Q: The target is the Por secretion system C-terminal sorting domain-containing protein from Chishuiella changwenlii, or possibly one domain of it: MKHVILFLSFFILTLGTASAQSRFDQDKAPISLYPNPASVSFTVKFESPSKINTVAVYSIIGNEVMSKKYEGNSKLNFNIQSLKKGKYIVRVFNNDGSTETLSLIKN

The starting design is a 93-residue minibinder: TDEETEDLLEEMAETAEDLIEDVPDDDDDDDDLEDDTRALKKYIKAFRKSDSDDLRDEFRRYIRANNESYSDDDVDAYVNKVVKLVKKKKSSQ

Folding the sequences together gives this model.
Amino acid sequence: MKHVILFLSFFILTLGTASAQSRFDQDKAPISLYPNPASVSFTVKFESPSKINTVAVYSIIGNEVMSKKYEGNSKLNFNIQSLKKGKYIVRVFNNDGSTETLSLIKN
Amino acid sequence: TDEETEDLLEEMAETAEDLIEDVPDDDDDDDDLEDDTRALKKYIKAFRKSDSDDLRDEFRRYIRANNESYSDDDVDAYVNKVVKLVKKKKSSQ
Repeated sequence: MKHVILFLSFFILTLGTASAQSRFDQDKAPISLYPNPASVSFTVKFESPSKINTVAVYSIIGNEVMSKKYEGNSKLNFNIQSLKKGKYIVRVFNNDGSTETLSLIKN
Repeated sequence: TDEETEDLLEEMAETAEDLIEDVPDDDDDDDDLEDDTRALKKYIKAFRKSDSDDLRDEFRRYIRANNESYSDDDVDAYVNKVVKLVKKKKSSQ
């Protein structure tokens, strides 16, 4: 029998996610990522789309697993059915060379 | 190292720290986990048991193989930080 560590890890690891609210303060961020955790797909929504160049998804050690170039839409959708479960890093590359980093949990 | 690479390495290190805190010593190998997460868990558990130049070299080769554009200094910095975090927990028994 596998240890029930998956169960305990989920419950014990609510550190920093004191989720009193279903939503936290998203209005001040130019970029939103949802749903998170995600199973089939996730969406990155942009408040300032003219600044964005590329959105990329990386493994926990920085191996790029997918990317999409921004095409002027207010949001991008990523199909992640092929990804194994785990924590991933999502990076948004802006046209001015700056980046923003978000975490993604794939169930 | 450019600014984009430095930001990614910082996030990688922060994510590794969370994993080190959350992985029990008796954690089972889970084939459903993403490959790099699964490998990183194995290295964390291995460094808890011992720290050797051979194990560090193996870990460096793994990181390098998946991040060929990173400098040797960037890879070394990441590896050293992971090992330091693991050893920080070693003092209990």

Where do they meet?

A: Every structure and outcome here is predicted, and none is measured. The binder's first helix lies across target strands carrying K87, I89 and R91. Its first three helices surround a greasy target loop, I60, I61 and G62, with binder D36 hydrogen-bonding to the target's neighbouring S59. An acidic binder stretch leading into helix 2 runs beside target K84 and K85.

Q: What happens with M12F, D32W and E34K?

A: That variant comes out far behind in the prediction, so the start remains the working design. Binder M12 rests on target I61 and G62, while D32 and E34 pair with the backbone of target K85. Bulky rings may fit poorly, or the new lysine may repel the target's lysines, but there is no reliable model of the complex to decide.

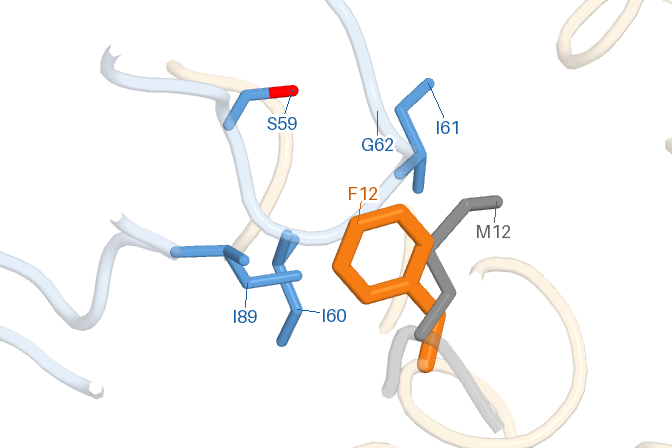
M12F overlaid on the earlier pose near target I60, I61 and G62, with the old side chain gray, the new one orange and target residues blue. Dashes in these pictures mark polar contacts in a single prediction; only those that persist from model to model count as bonds in the text.

Q: And T15V, E34Q and N67T?

A: Predicted binding is about the same, and they are not kept. V15 still touches target I60 and K87, and Q34 preserves the backbone pairing with target K85, which needs no side-chain charge. T67 trades a hydrogen bond to the target's I61 backbone for contact with its G62, and binder T37 settles against target I60.

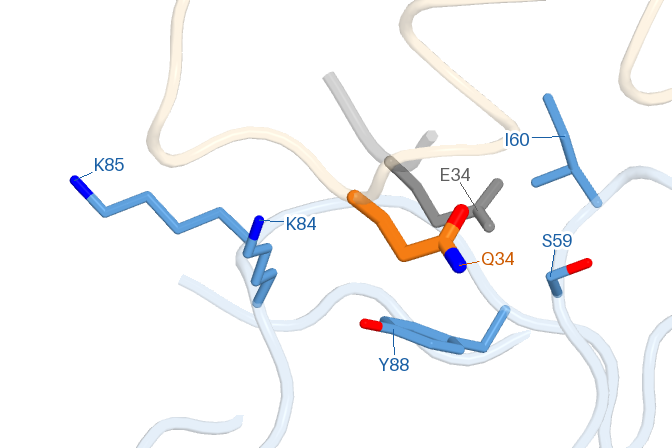
E34Q beside target K84, K85 and Y88.

Q: What about D31G, D32E and E34W, all in the acidic loop?

A: This is expected to be a weaker binder and is dropped. D31 only grazes target K84, whereas positions 32 and 34 hold the backbone of target K85. Glycine might loosen the loop or tryptophan crowd it, but the variant's placement is too uncertain to say.

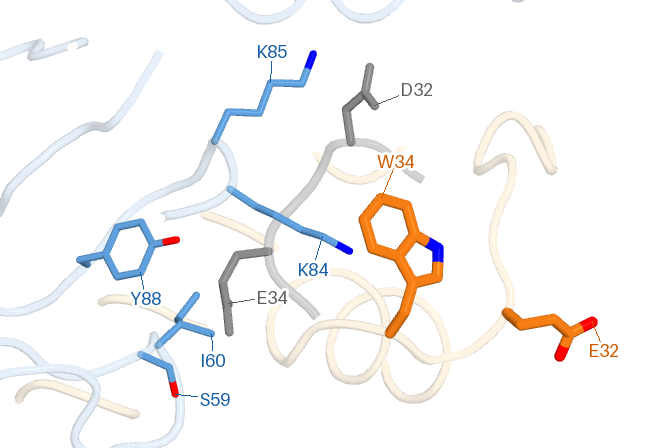
E34W and D32E overlaid on the earlier pose near target K84, K85 and Y88.

Q: How does L8M fare, in helix 1?

A: It comes out level in the prediction, so leucine stays. Methionine covers the same target residues, Y58, I89 and R91, and also reaches G62. This patch seems to accept either hydrophobic side chain.

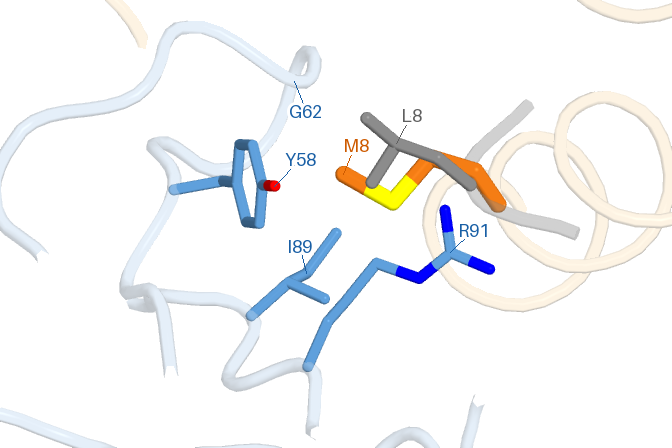
L8M among target Y58, G62, I89 and R91.

Q: What do D26I, D35N and N66H do?

A: They put the variant behind in the prediction. Position 26 makes no lasting contact either way. N35 loses the salt bridge to target K84, and H66 exchanges packing against target I61 and N63 for a backbone hydrogen bond with N63. Elsewhere, binder L19 gains target I60, while binder Y62 leaves target I61, among other shifts. Lost charge pairing and poorer cover of I61 are plausible causes, but neither is isolated.

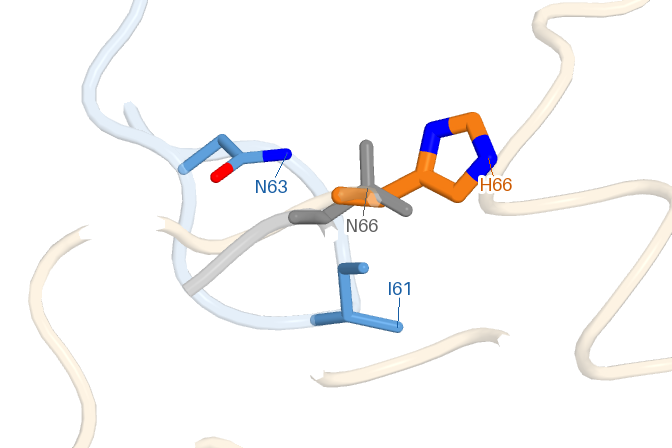
N66H near target I61 and N63, with the old binder overlaid on the new pose.

Q: And D36R alone, in helix 2?

A: It is expected to be a much weaker binder, with no dependable bound arrangement. The short aspartate fits against target S59 and I61 and hydrogen-bonds to the serine. Arginine is longer and oppositely charged, so it probably cannot reproduce that fit.

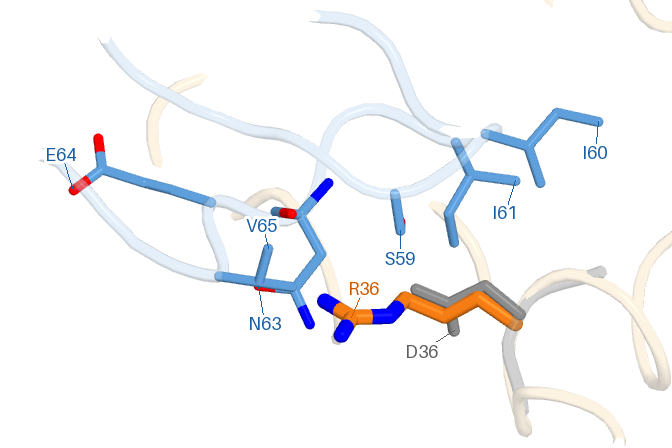
D36R overlaid on the earlier pose near target S59, I61 and N63.

Q: What about its neighbour, T37E?

A: That comes out ahead in the prediction and becomes the working design. Threonine hardly reaches target I60 and K87, while glutamate lies against I60 and hydrogen-bonds to the K87 backbone. Its length apparently lets the carbon stem pack while the carboxylate finds a polar partner.

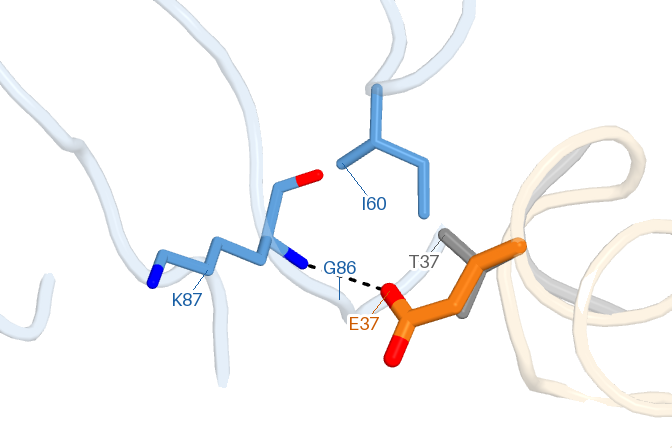
T37E beside target I60, G86 and K87.

Q: Suppose that position then takes leucine, E37L?

A: The variant falls far behind in the prediction, so glutamate stays. Leucine touches target G86, giving up the I60 contact and the K87 hydrogen bond, which its side chain cannot form. Binder E4 and D7 also lose their contacts with target F93 and T99, respectively. Greasiness alone seems a poor replacement for a polar tip that reaches the backbone.

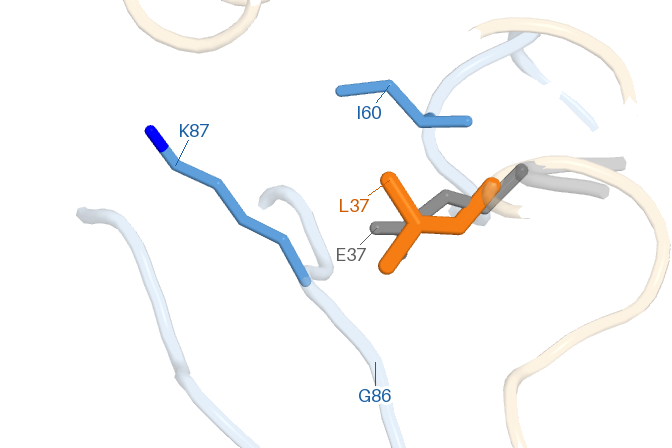
E37L beside target I60, G86 and K87.

Q: How about D30T, D36L and N66W?

A: Much weaker binding is expected, and the variant cannot be placed with confidence. The substitutions remove the charge that pairs with target K85 and the group that bonds to target S59, and put a large ring beside target I61 and N63. Any of these could contribute.

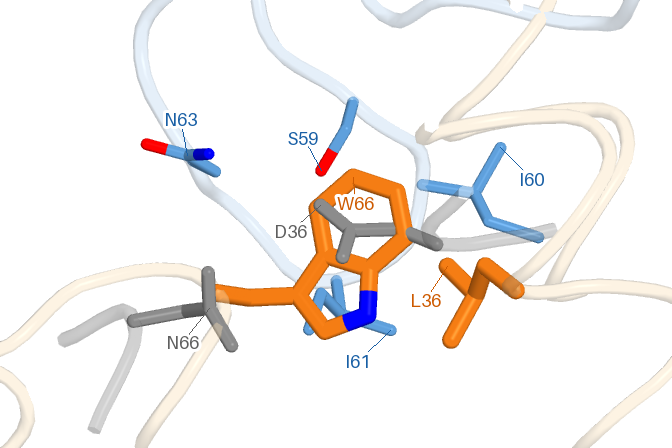
D36L and N66W overlaid on the earlier pose near target S59, I61 and N63.

Q: What does E4D do?

A: It leaves the prediction essentially unchanged and is not adopted. Both acids make a backbone hydrogen bond with target R91 and touch target F93, so the shorter chain appears sufficient.

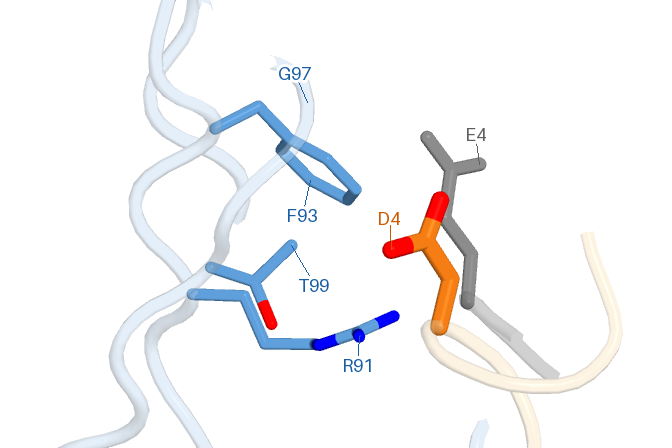
E4D near target R91, F93, G97 and T99.

Q: And D35N, L40Q and Y78F?

A: They come out far behind in the prediction, and the binder shifts on the target. The salt bridge from position 35 to target K84 becomes a hydrogen bond. Q40 still meets target I60, but sets a polar amide against a hydrocarbon. In helix 4, position 78 loses its faint touch on target I60 and I61. The first two changes look chemically unfavorable, though their shares cannot be separated.

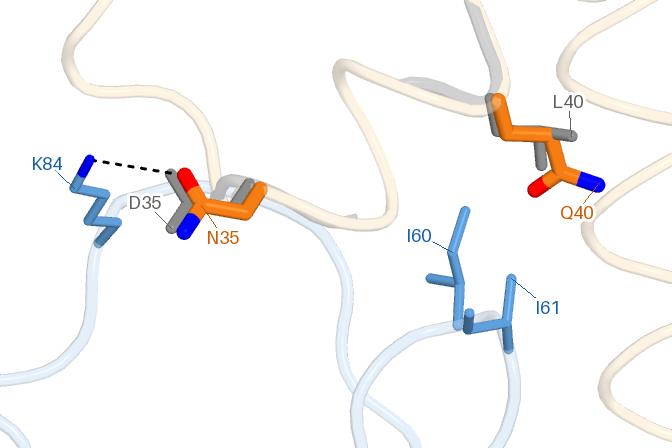
L40Q and D35N near target I60, I61 and K84, with the old binder overlaid on the new pose.

Q: What happens with D32S?

A: It is expected to bind about as well, and the working design stands. Aspartate rests against target K85 and pairs with its backbone, whereas serine only brushes K84 and K85. That particular pairing therefore looks dispensable.

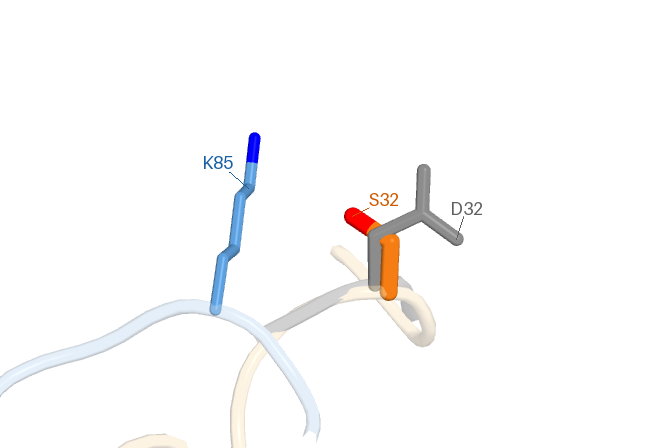
D32S beside target K85.

Q: What about E11L, E34M and D36S?

A: This is expected to be a far weaker binder. L11 keeps the contacts with target I89 and T101. M34 keeps those with target K85 and Y88 and adds S59. S36 still touches target I61 but loses the hydrogen bond to S59, and binder D7 loses its bond to target T99. The missing S59 bond is a suspect, as is removing three acids near a positively charged surface.

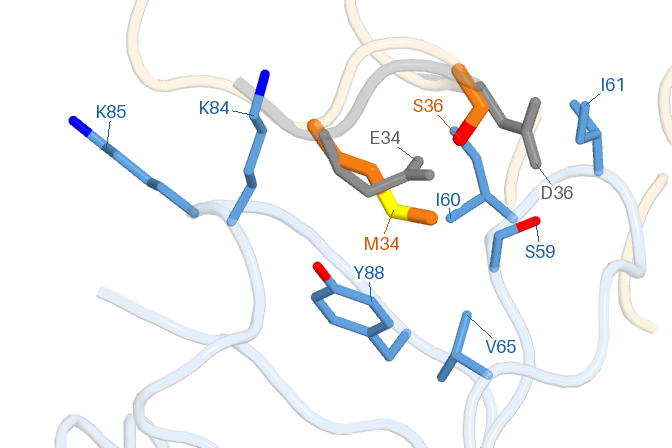
E34M and D36S near target S59, I61, K85 and Y88.

Q: And D36L by itself?

A: It lands far behind in the prediction, without a trustworthy pose. Leucine resembles aspartate in shape but has neither its charge nor a way to hydrogen-bond to target S59. Together with D36R, this suggests that the carboxylate matters, and this substitution could suffice to explain the earlier triple containing it.

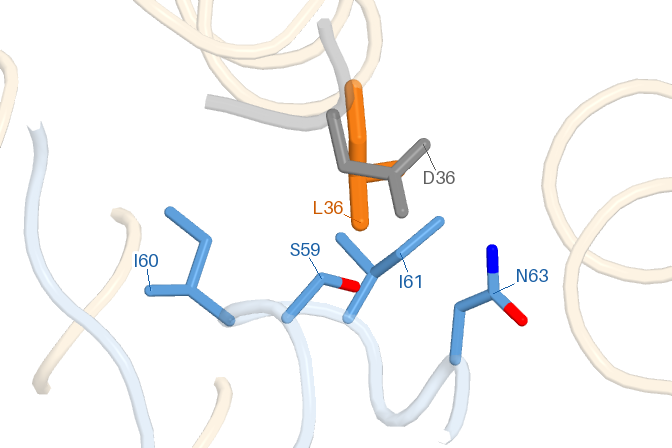
D36L overlaid on the earlier pose near target S59, I60 and I61.

Q: How does D32E do alone?

A: It comes out about even in the prediction and is not kept. Like serine, glutamate gives up the backbone pairing and only skims target K84 and K85. This points toward D31G, E34W or the combination in the earlier loop variant, although that one lacks T37E.

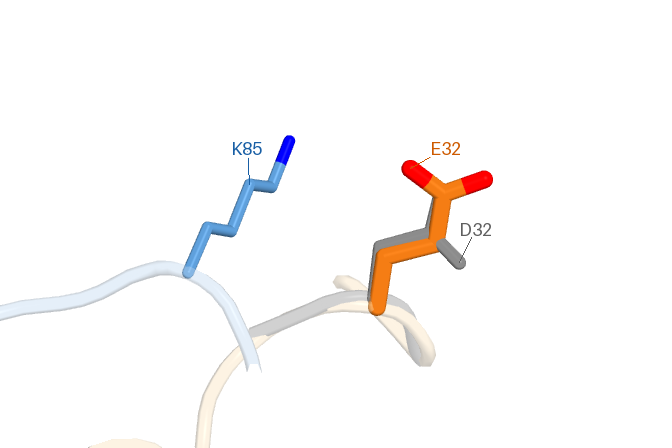
D32E beside target K85, with the old binder overlaid on the new pose.

Q: What about E4Q, T15L and D18E, along helix 1?

A: The variant is expected to be a stronger binder, and all three enter the working design. Q4 retains target R91 and F93 and adds packing against T99. L15 touches target I60 and I89, where threonine touches I60 and K87. E18 maintains the salt bridge to target K87. A leucine spanning two isoleucines is an appealing explanation, since the shorter valine tried earlier does not reach I89, but no substitution can take the credit alone.

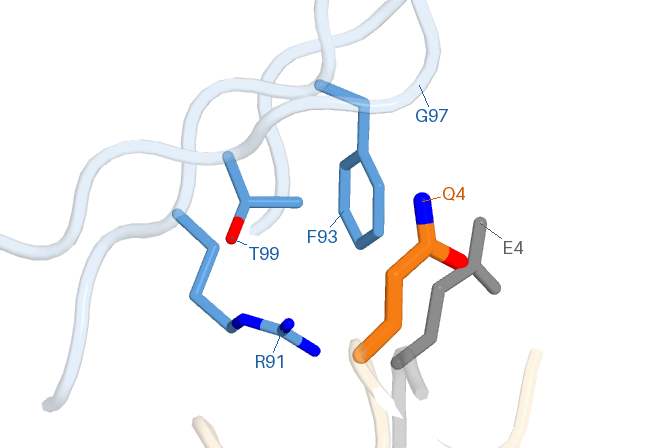
E4Q near target R91, F93, G97 and T99.

Q: And L33I, in the acidic loop?

A: Predicted binding holds steady, and leucine is retained. Either isomer leans on target K85. Binder D30 loses its salt bridge to that lysine and binder E37 its packing against target I60, suggesting that neither contact is essential here.

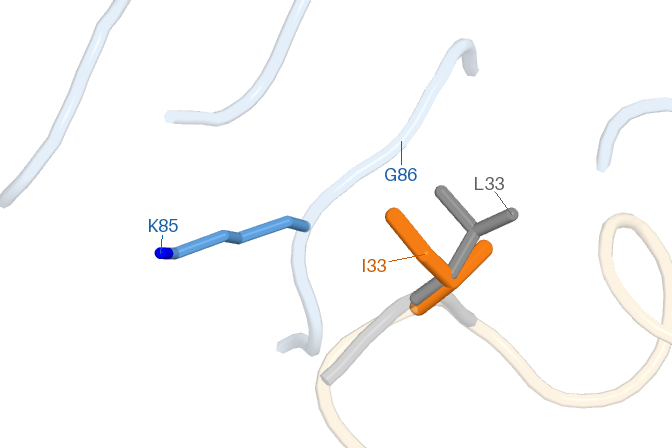
L33I beside target K85 and G86.

Q: What does N66K do, in helix 3?

A: It comes out ahead in the prediction and joins the working design. Lysine touches target I61 and N63 just as asparagine does, so its own contacts do not explain the gain. Nearby, binder N67 moves its hydrogen bond from the backbone of target I61 to that of G62, binder Y70 bonds to the I61 backbone, and binder M12 leaves G62. The benefit may come from this rearrangement around the target loop.

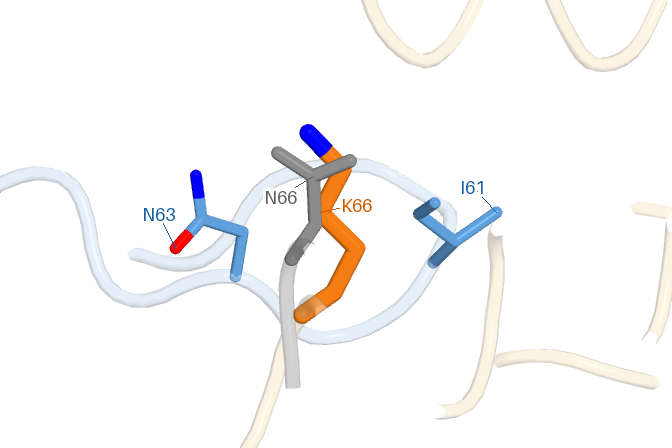
N66K beside target I61 and N63.

Q: Which design is best overall?

A: The one carrying E4Q, T15L, D18E, T37E and N66K. It is expected to be a much stronger binder than the start, and its interface is modelled with confidence.

Its sequence is: TDEQTEDLLEEMAELAEELIEDVPDDDDDDDDLEDDERALKKYIKAFRKSDSDDLRDEFRRYIRAKNESYSDDDVDAYVNKVVKLVKKKKSSQ

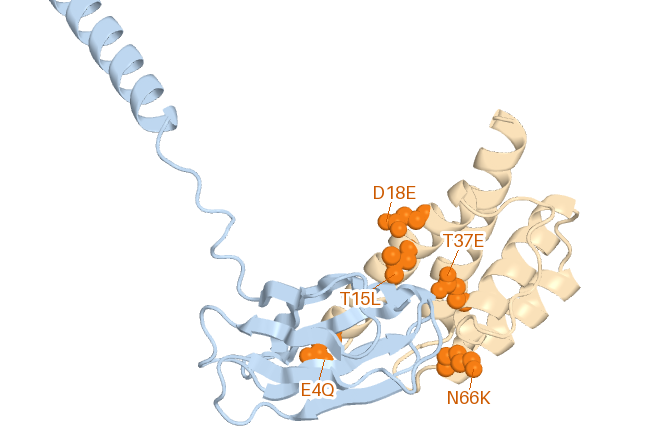
The whole final complex, with the target pale blue, the binder pale orange and side chains that differ from the start as orange spheres.

Q: So what does this target want from a binder?

A: The predictions favor hydrophobic cover for its isoleucines, with well-placed polar groups alongside. Binder L15, L19 and L40 cover target I60; binder M12, Y62 and I63 cover target I61; and leucine or methionine at binder position 8 lies on target I89. Lysine is favored at binder position 66, with N67 and Y70 bonding to the target loop's backbone.

The clearest preferences are in helix 2: aspartate at 36 to bond with target S59, and glutamate at 37 to reach the backbone of target K87. Acids at binder positions 18 and 35 pair with target K87 and K84, though their value is never isolated. Binder positions 4, 32 and 33 tolerate the modest substitutions tried singly.

The predictions argue against leucine at 36 or 37 and arginine at 36. Less certainly, because the evidence comes from combined substitutions, they also discourage neutralizing D35, making L40 polar and putting tryptophan in the acidic loop.